Antibody Fv design against a Eubacteriales RNA-binding S4 domain-containing protein

The chemical problem at this site was to engage greasy and charged side chains lying close together, much of the surface being loop. The target was an RNA-binding S4 domain-containing protein from Eubacteriales, possibly just one domain of it, and the binder was an antibody Fv. All structures and binding effects described here came from computation rather than measurement.

Target sequence: MKQQISIDTPFIRLCDLLKYSGAAETGGQAKLVIQSGEVLVNGEVCTMRGKKLYHGDVAAYGGAEYEVCAPSSGSPAPEDPDTAAQPNTPHAGT

Starting Fv: VH: QVQLVQSGAEVKKPGSSVKVSCKASGGNFSKDAISWVRQAPGQGLEWMGRIIAILDDINYAQKFQGRVTITADKSTSTAYMELSSLRSEDTAVYYCARGPEGTFSPDGHFLYWGQGTLVTVSS VL: DIQMTQSPSSVSASVGDRVTITCRASQGIEVYLAWYQQTPGKAPKLLIYAADNLASGVPSRFSGSGSGTDFTLTISSLQPEDFATYYCQQYYESPTTFGPGTKVDIK

Numbering runs sequentially along each chain, without an antibody numbering scheme. At the start, VH CDR-H3 lay along target S6 to T9 and reached I12 and Y20. VH CDR-H1 and CDR-H2 met the target helix bearing D16, K19 and Y20, while VL covered target D8 to P10, P71 and S73. Each design was compared with its parent, the best design up to that point.

1. Changing F to M at position 104 and S to Y at position 105, both in VH CDR-H3, seemed from the prediction to leave affinity far lower. VH F104 had nestled against target I7, I12 and Y20, its backbone hydrogen-bonding to S6, D8 and Y20, while VH S105 had hydrogen-bonded to target D8. The variant could not be placed reliably on the target. Losing the ring, crowding the serine's position, or both could have been responsible.

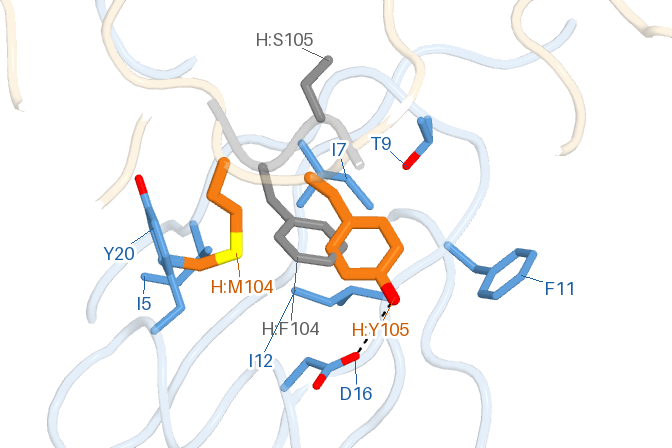
VH F to M at position 104 and S to Y at position 105 near target I7, T9, I12 and Y20, with old side chains gray, new ones orange and target residues blue. In every panel, a dashed line is a polar contact in that particular model; the discussion ignores those that don't recur across predictions.

2. With F to I at VH position 104 and Y to L at VL position 92, our model estimated greatly diminished binding. VL Y92, in CDR-L3, had rested against target P10, and aromatic rings commonly pair well with proline. Both replacements were hydrophobic but lacked a flat face. No dependable complex emerged, and the two effects could not be separated.

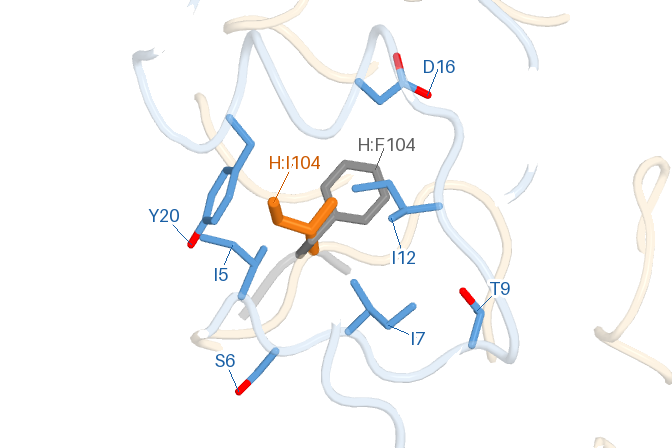
VH F to I at position 104, with target I7, I12 and Y20.

3. The binder bearing F to L at VH position 104 and S to L at VL position 56 was predicted to fall far short of the parent. Its position on the target was uncertain. VL S56, in CDR-L2, had made no lasting contact, so suspicion fell on the leucine at VH 104, which probably could not cover target I7, I12 and Y20 as the ring had.

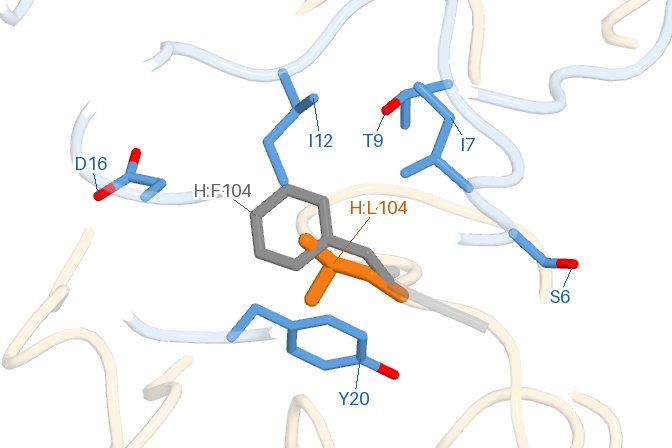
VH F to L at position 104, with target S6, I7, I12 and Y20.

4. For D to G at VH position 56 together with L to A at VH position 111, the computed effect was favorable for binding. Neither position, in CDR-H2 and CDR-H3 respectively, held a steady contact before or after, but the Fv settled differently. VH H109 gained a backbone hydrogen bond to target D8, and VL V31 reached target P71. VH P106 lost its contact with target T9, and VL Y32 its hydrogen bond to that residue's backbone. Altered loop conformation or less negative charge near an acidic surface might have helped, though neither substitution could be credited alone. Both were carried forward in the new parent.

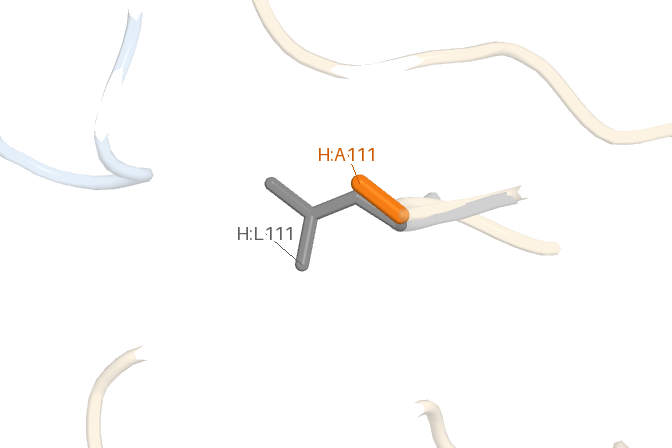
VH L to A at position 111, with the old binder laid onto the new pose and no target residue near enough to draw.

5. The design with F to L at VH position 104 and Y to V at VL position 92 showed a large predicted loss in affinity. It gave up the ring against target I7, I12 and Y20 and the ring against target P10, and no credible binding mode remained. The new parent appeared no more tolerant of an aliphatic residue at VH 104, although the VL substitution clouded that inference.

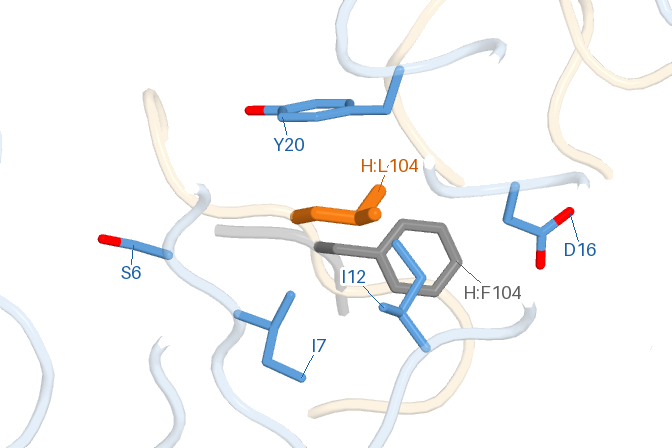
VH F to L at position 104, with target I7, I12, D16 and Y20.

6. P to F at VH position 100 appeared in the model to leave affinity much lower. This CDR-H3 proline had only grazed target D8, yet the variant had no well-defined placement. Proline restricts the backbone, so it may have been shaping the loop, or there may have been no room for a phenyl ring.

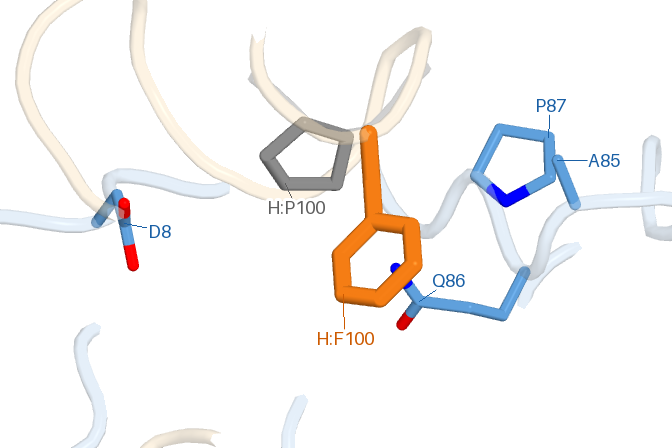
VH P to F at position 100, laid onto the earlier design's pose, with target D8 and A85 to P87.

7. For S to L at VL position 56 alone, our model estimated that binding hardly changed. Neither side chain engaged the target steadily, and although the Fv moved and VL V31 lost target P71, there was little net effect. The substitution was not kept. Its neutrality strengthened the case that the leucine at VH 104 had caused the loss in design 3.

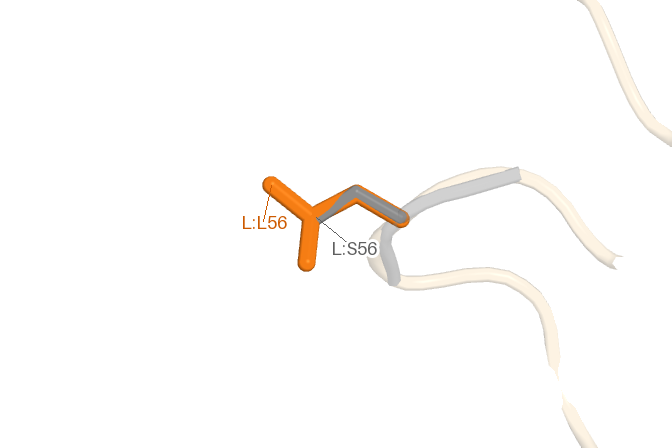
VL S to L at position 56, with the old binder laid onto the new pose and no target residue within drawing range.

8. The binder carrying L to K at VH position 55 and Y to S at VL position 49 badly underperformed the parent in the prediction. VH L55, in CDR-H2, had leaned on target D16 and K19, whereas VL Y49 was a framework residue without a stable contact. A lysine might have paired with D16, but it could equally have been repelled by K19. With no reliable complex, that explanation could not be distinguished from a loss of framework support.

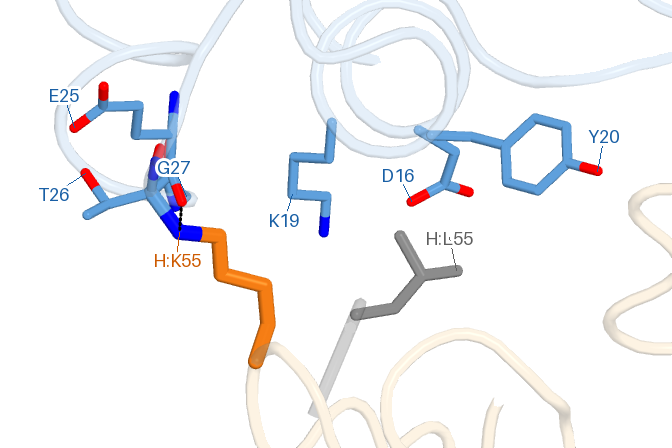
VH L to K at position 55, with target D16, K19 and Y20.

9. For F to M at VH position 104 with Y to K at VL position 91, the modelled effect on binding was strongly unfavorable. VL Y91, in CDR-L3, had lain against target D8. Lysine offered that aspartate a complementary charge, but the Fv found no convincing orientation. Since the ring at VH 104 was also gone, this said little about the lysine itself.

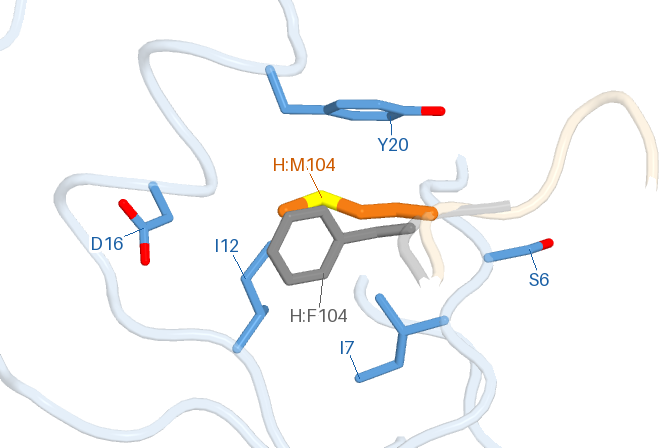
VH F to M at position 104, with target S6, I7, I12 and Y20.

10. The variant with Y to T at VL position 32 registered a steep loss in computed affinity. In the parent, this CDR-L1 tyrosine had spanned target D8, T9, P10 and P71 and hydrogen-bonded to S72, including its backbone. The variant's placement was unresolved. Threonine kept a hydroxyl but was presumably too short to bridge these two stretches of the target.

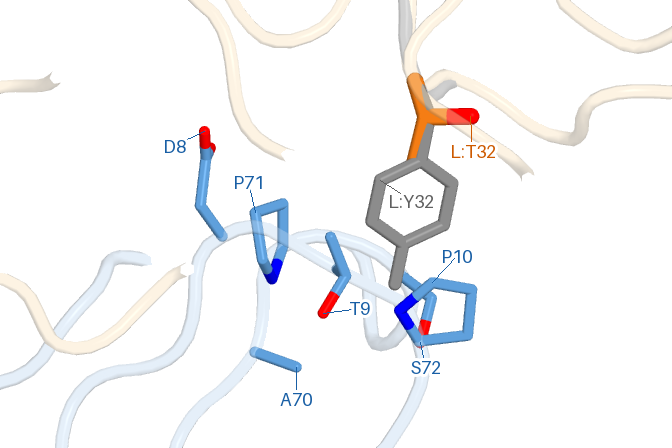
VL Y to T at position 32, laid onto the earlier design's pose, with target D8 to P10, P71 and S72.

11. S to Y at VH position 105 with Y to S at VL position 92 seemed, by calculation, to leave affinity far below the parent's. VH S105 had fitted against target D8 and hydrogen-bonded to it, and VL Y92 had covered target P10. No trustworthy complex was obtained. Added bulk at the first position and lost surface at the second were both plausible causes.

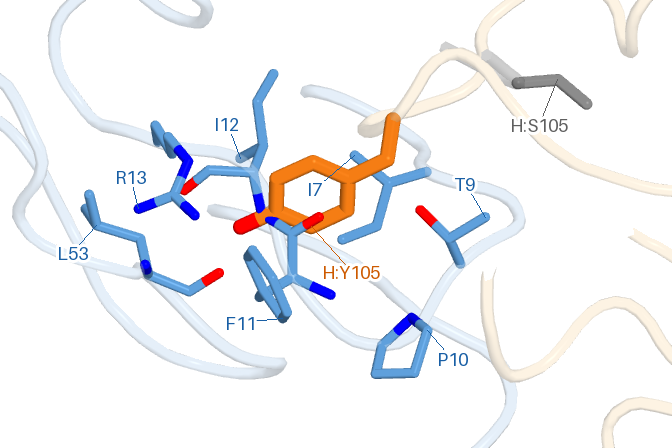
VH S to Y at position 105, laid onto the earlier design's pose, with target I7 and T9 to R13.

12. For Y to I at VL position 49, our model estimated diminished binding. Neither residue made a persistent target contact, but the Fv was repositioned and VL V31 lost target P71. Design 7 had lost the same contact without penalty, so the contacts did not explain this result. The framework tyrosine may have supported the neighboring loops.

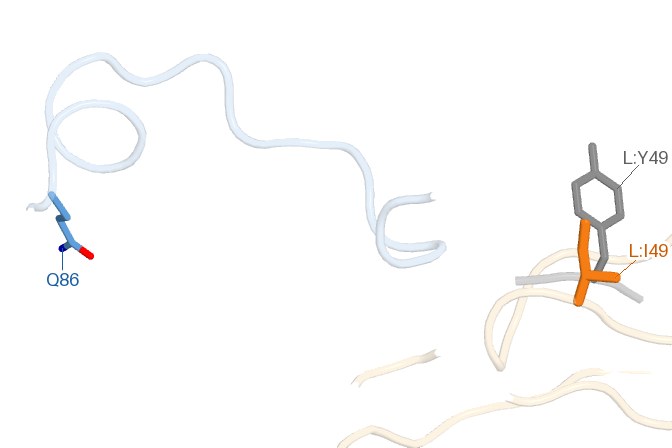
VL Y to I at position 49, with target Q86.

13. The binder with G to D at VH position 27 and G to L at VH position 102 was expected to perform far below the parent. VH G27, in CDR-H1, had no steady contact, and VH G102, in CDR-H3, had merely brushed target S6 and Y20. The variant could not be located with confidence. Glycine allows tight approaches and unusual backbone angles, and either substitution might have removed that freedom.

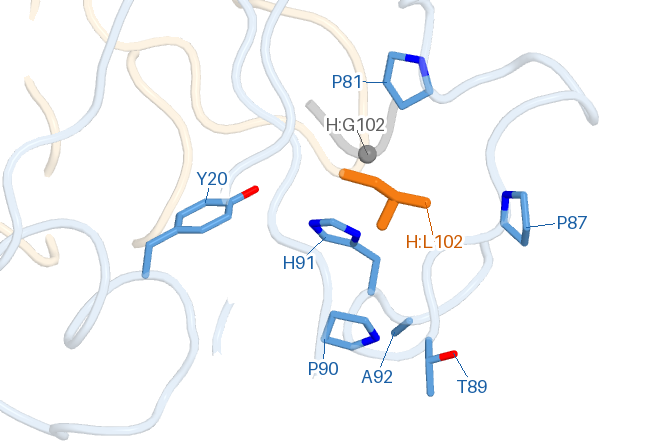
VH G to L at position 102, with target Y20, P81, P87 and T89 to A92.

14. For G to S at VH position 102 alone, the predicted effect was severely unfavorable. Even this small side chain, at a position only lightly touching target S6 and Y20, left the binding mode undefined. I took this to mean that the loop needed glycine's geometry or lack of bulk, which could also have accounted for design 13.

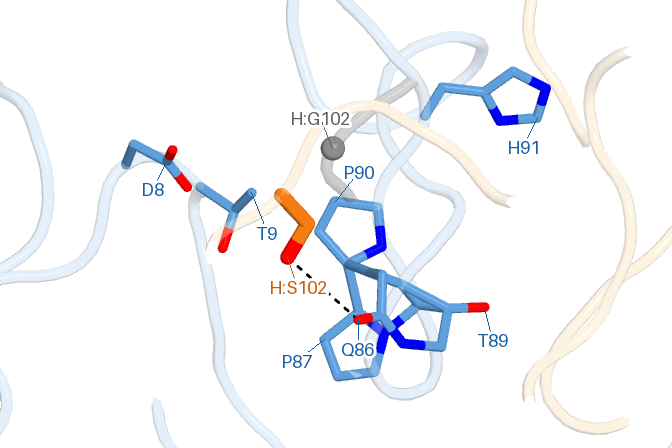
VH G to S at position 102, with target D8, T9, Q86, P87 and T89 to H91.

15. The design with G to K at VH position 108 showed a large drop in modelled affinity. This CDR-H3 glycine had skimmed target D8 and T9, and its replacement yielded no reliable complex. Any attraction between lysine and D8 was probably outweighed by crowding or loop distortion, since the aspartate was already surrounded by VH S105, VH H109 and VL tyrosines.

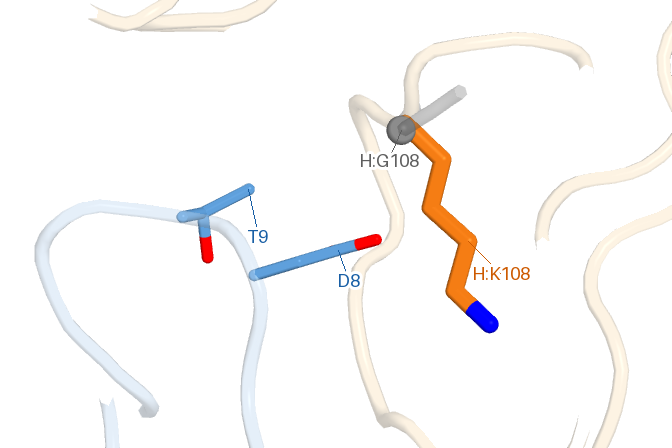
VH G to K at position 108, with target D8 and T9.

16. Y to N at VL position 32 appeared to leave predicted affinity much lower, again without a settled orientation. Asparagine could form hydrogen bonds, but it lacked the broad ring that had covered target D8 to P10 and P71. Together with the threonine result, this suggested that polarity alone could not replace the tyrosine's reach and surface.

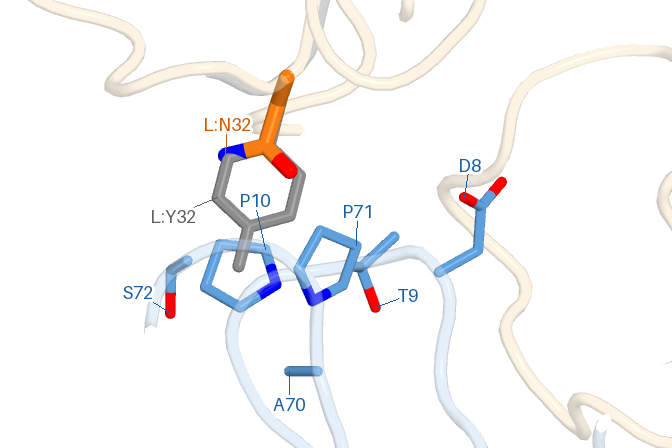
VL Y to N at position 32, laid onto the earlier design's pose, with target D8 to P10, P71 and S72.

17. For N to R at VL position 53, our model estimated improved binding. The CDR-L2 asparagine had no regular contact, whereas arginine just reached target S75 and P76 as the Fv adjusted its position. Such light contact hardly explained the gain, but a long cationic side chain plausibly suited the nearby acidic stretch of target E79, D80 and D82. This design became the parent.

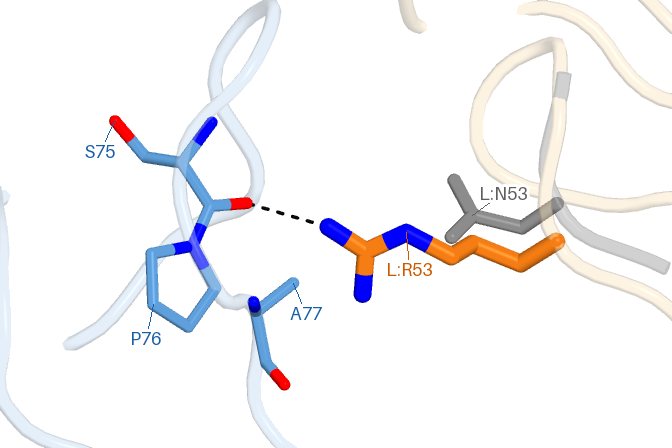
VL N to R at position 53, with target S75, P76 and A77.

18. The binder bearing T to K at VH position 103 and F to Y at VH position 104 was predicted to outperform the parent. VH Y104 preserved the contacts with target I7, I12 and Y20 and the backbone hydrogen bonds to S6, D8 and Y20, consistent with a need for an aromatic ring. VH K103 still lay against target S6 and D8, lost threonine's contact with I7, and made a backbone hydrogen bond to Y20. The Fv moved, bringing VH P100 against target D8. Extra positive charge may have helped, but neither substitution was tested alone. Both were kept.

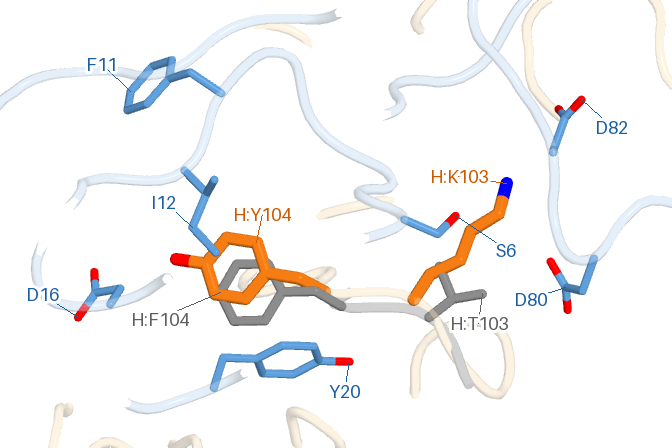
VH T to K at position 103 and F to Y at position 104, with target S6, I12, D16, Y20, D80 and D82.

Design 18 was the best overall, with a confidently modelled interface and predicted binding far better than at the start. It combined the VH substitutions at positions 56, 103, 104 and 111 with the VL substitution at position 53. In this complex, VL R53 formed a salt bridge with target D82, and VL Y49 rested against target E79.

Final Fv: VH: QVQLVQSGAEVKKPGSSVKVSCKASGGNFSKDAISWVRQAPGQGLEWMGRIIAILGDINYAQKFQGRVTITADKSTSTAYMELSSLRSEDTAVYYCARGPEGKYSPDGHFAYWGQGTLVTVSS VL: DIQMTQSPSSVSASVGDRVTITCRASQGIEVYLAWYQQTPGKAPKLLIYAADRLASGVPSRFSGSGSGTDFTLTISSLQPEDFATYYCQQYYESPTTFGPGTKVDIK

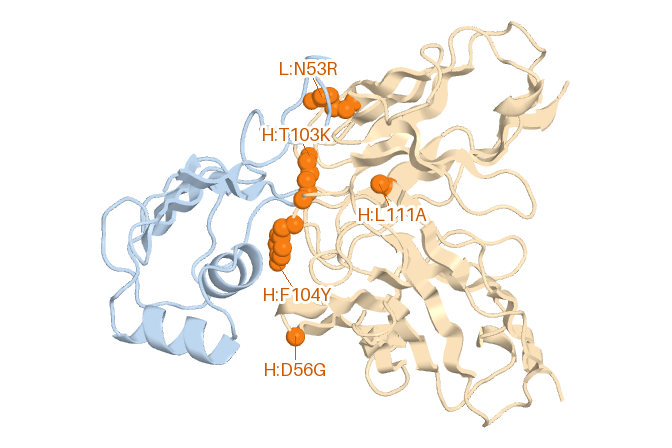
The whole final complex, with the target pale blue, the binder pale orange and the side chains that differ from the start as orange spheres.

The predictions favored an aromatic ring at VH 104, set against target I7, I12 and Y20, with its backbone bonded to S6 and D8. They also favored tyrosine at VL 32, bridging target D8 to P10 and P71. Target D8 was held by serine at VH 105, histidine at VH 109 and tyrosine at VL 91, while VL Y92 covered target P10 and VH L55 met the helix. The evidence for those side chains was weaker, as none was replaced alone. At the edge, the predictions favored arginine at VL 53, facing the target's acidic tail, and accepted lysine at VH 103.

The substitutions to avoid, on these predictions, were aliphatic residues at VH 104, short polar residues at VL 32, loss of the framework tyrosine at VL 49, and replacement of VH P100, G102 or G108. Those CDR-H3 residues made little contact but probably gave the loop the shape this target required.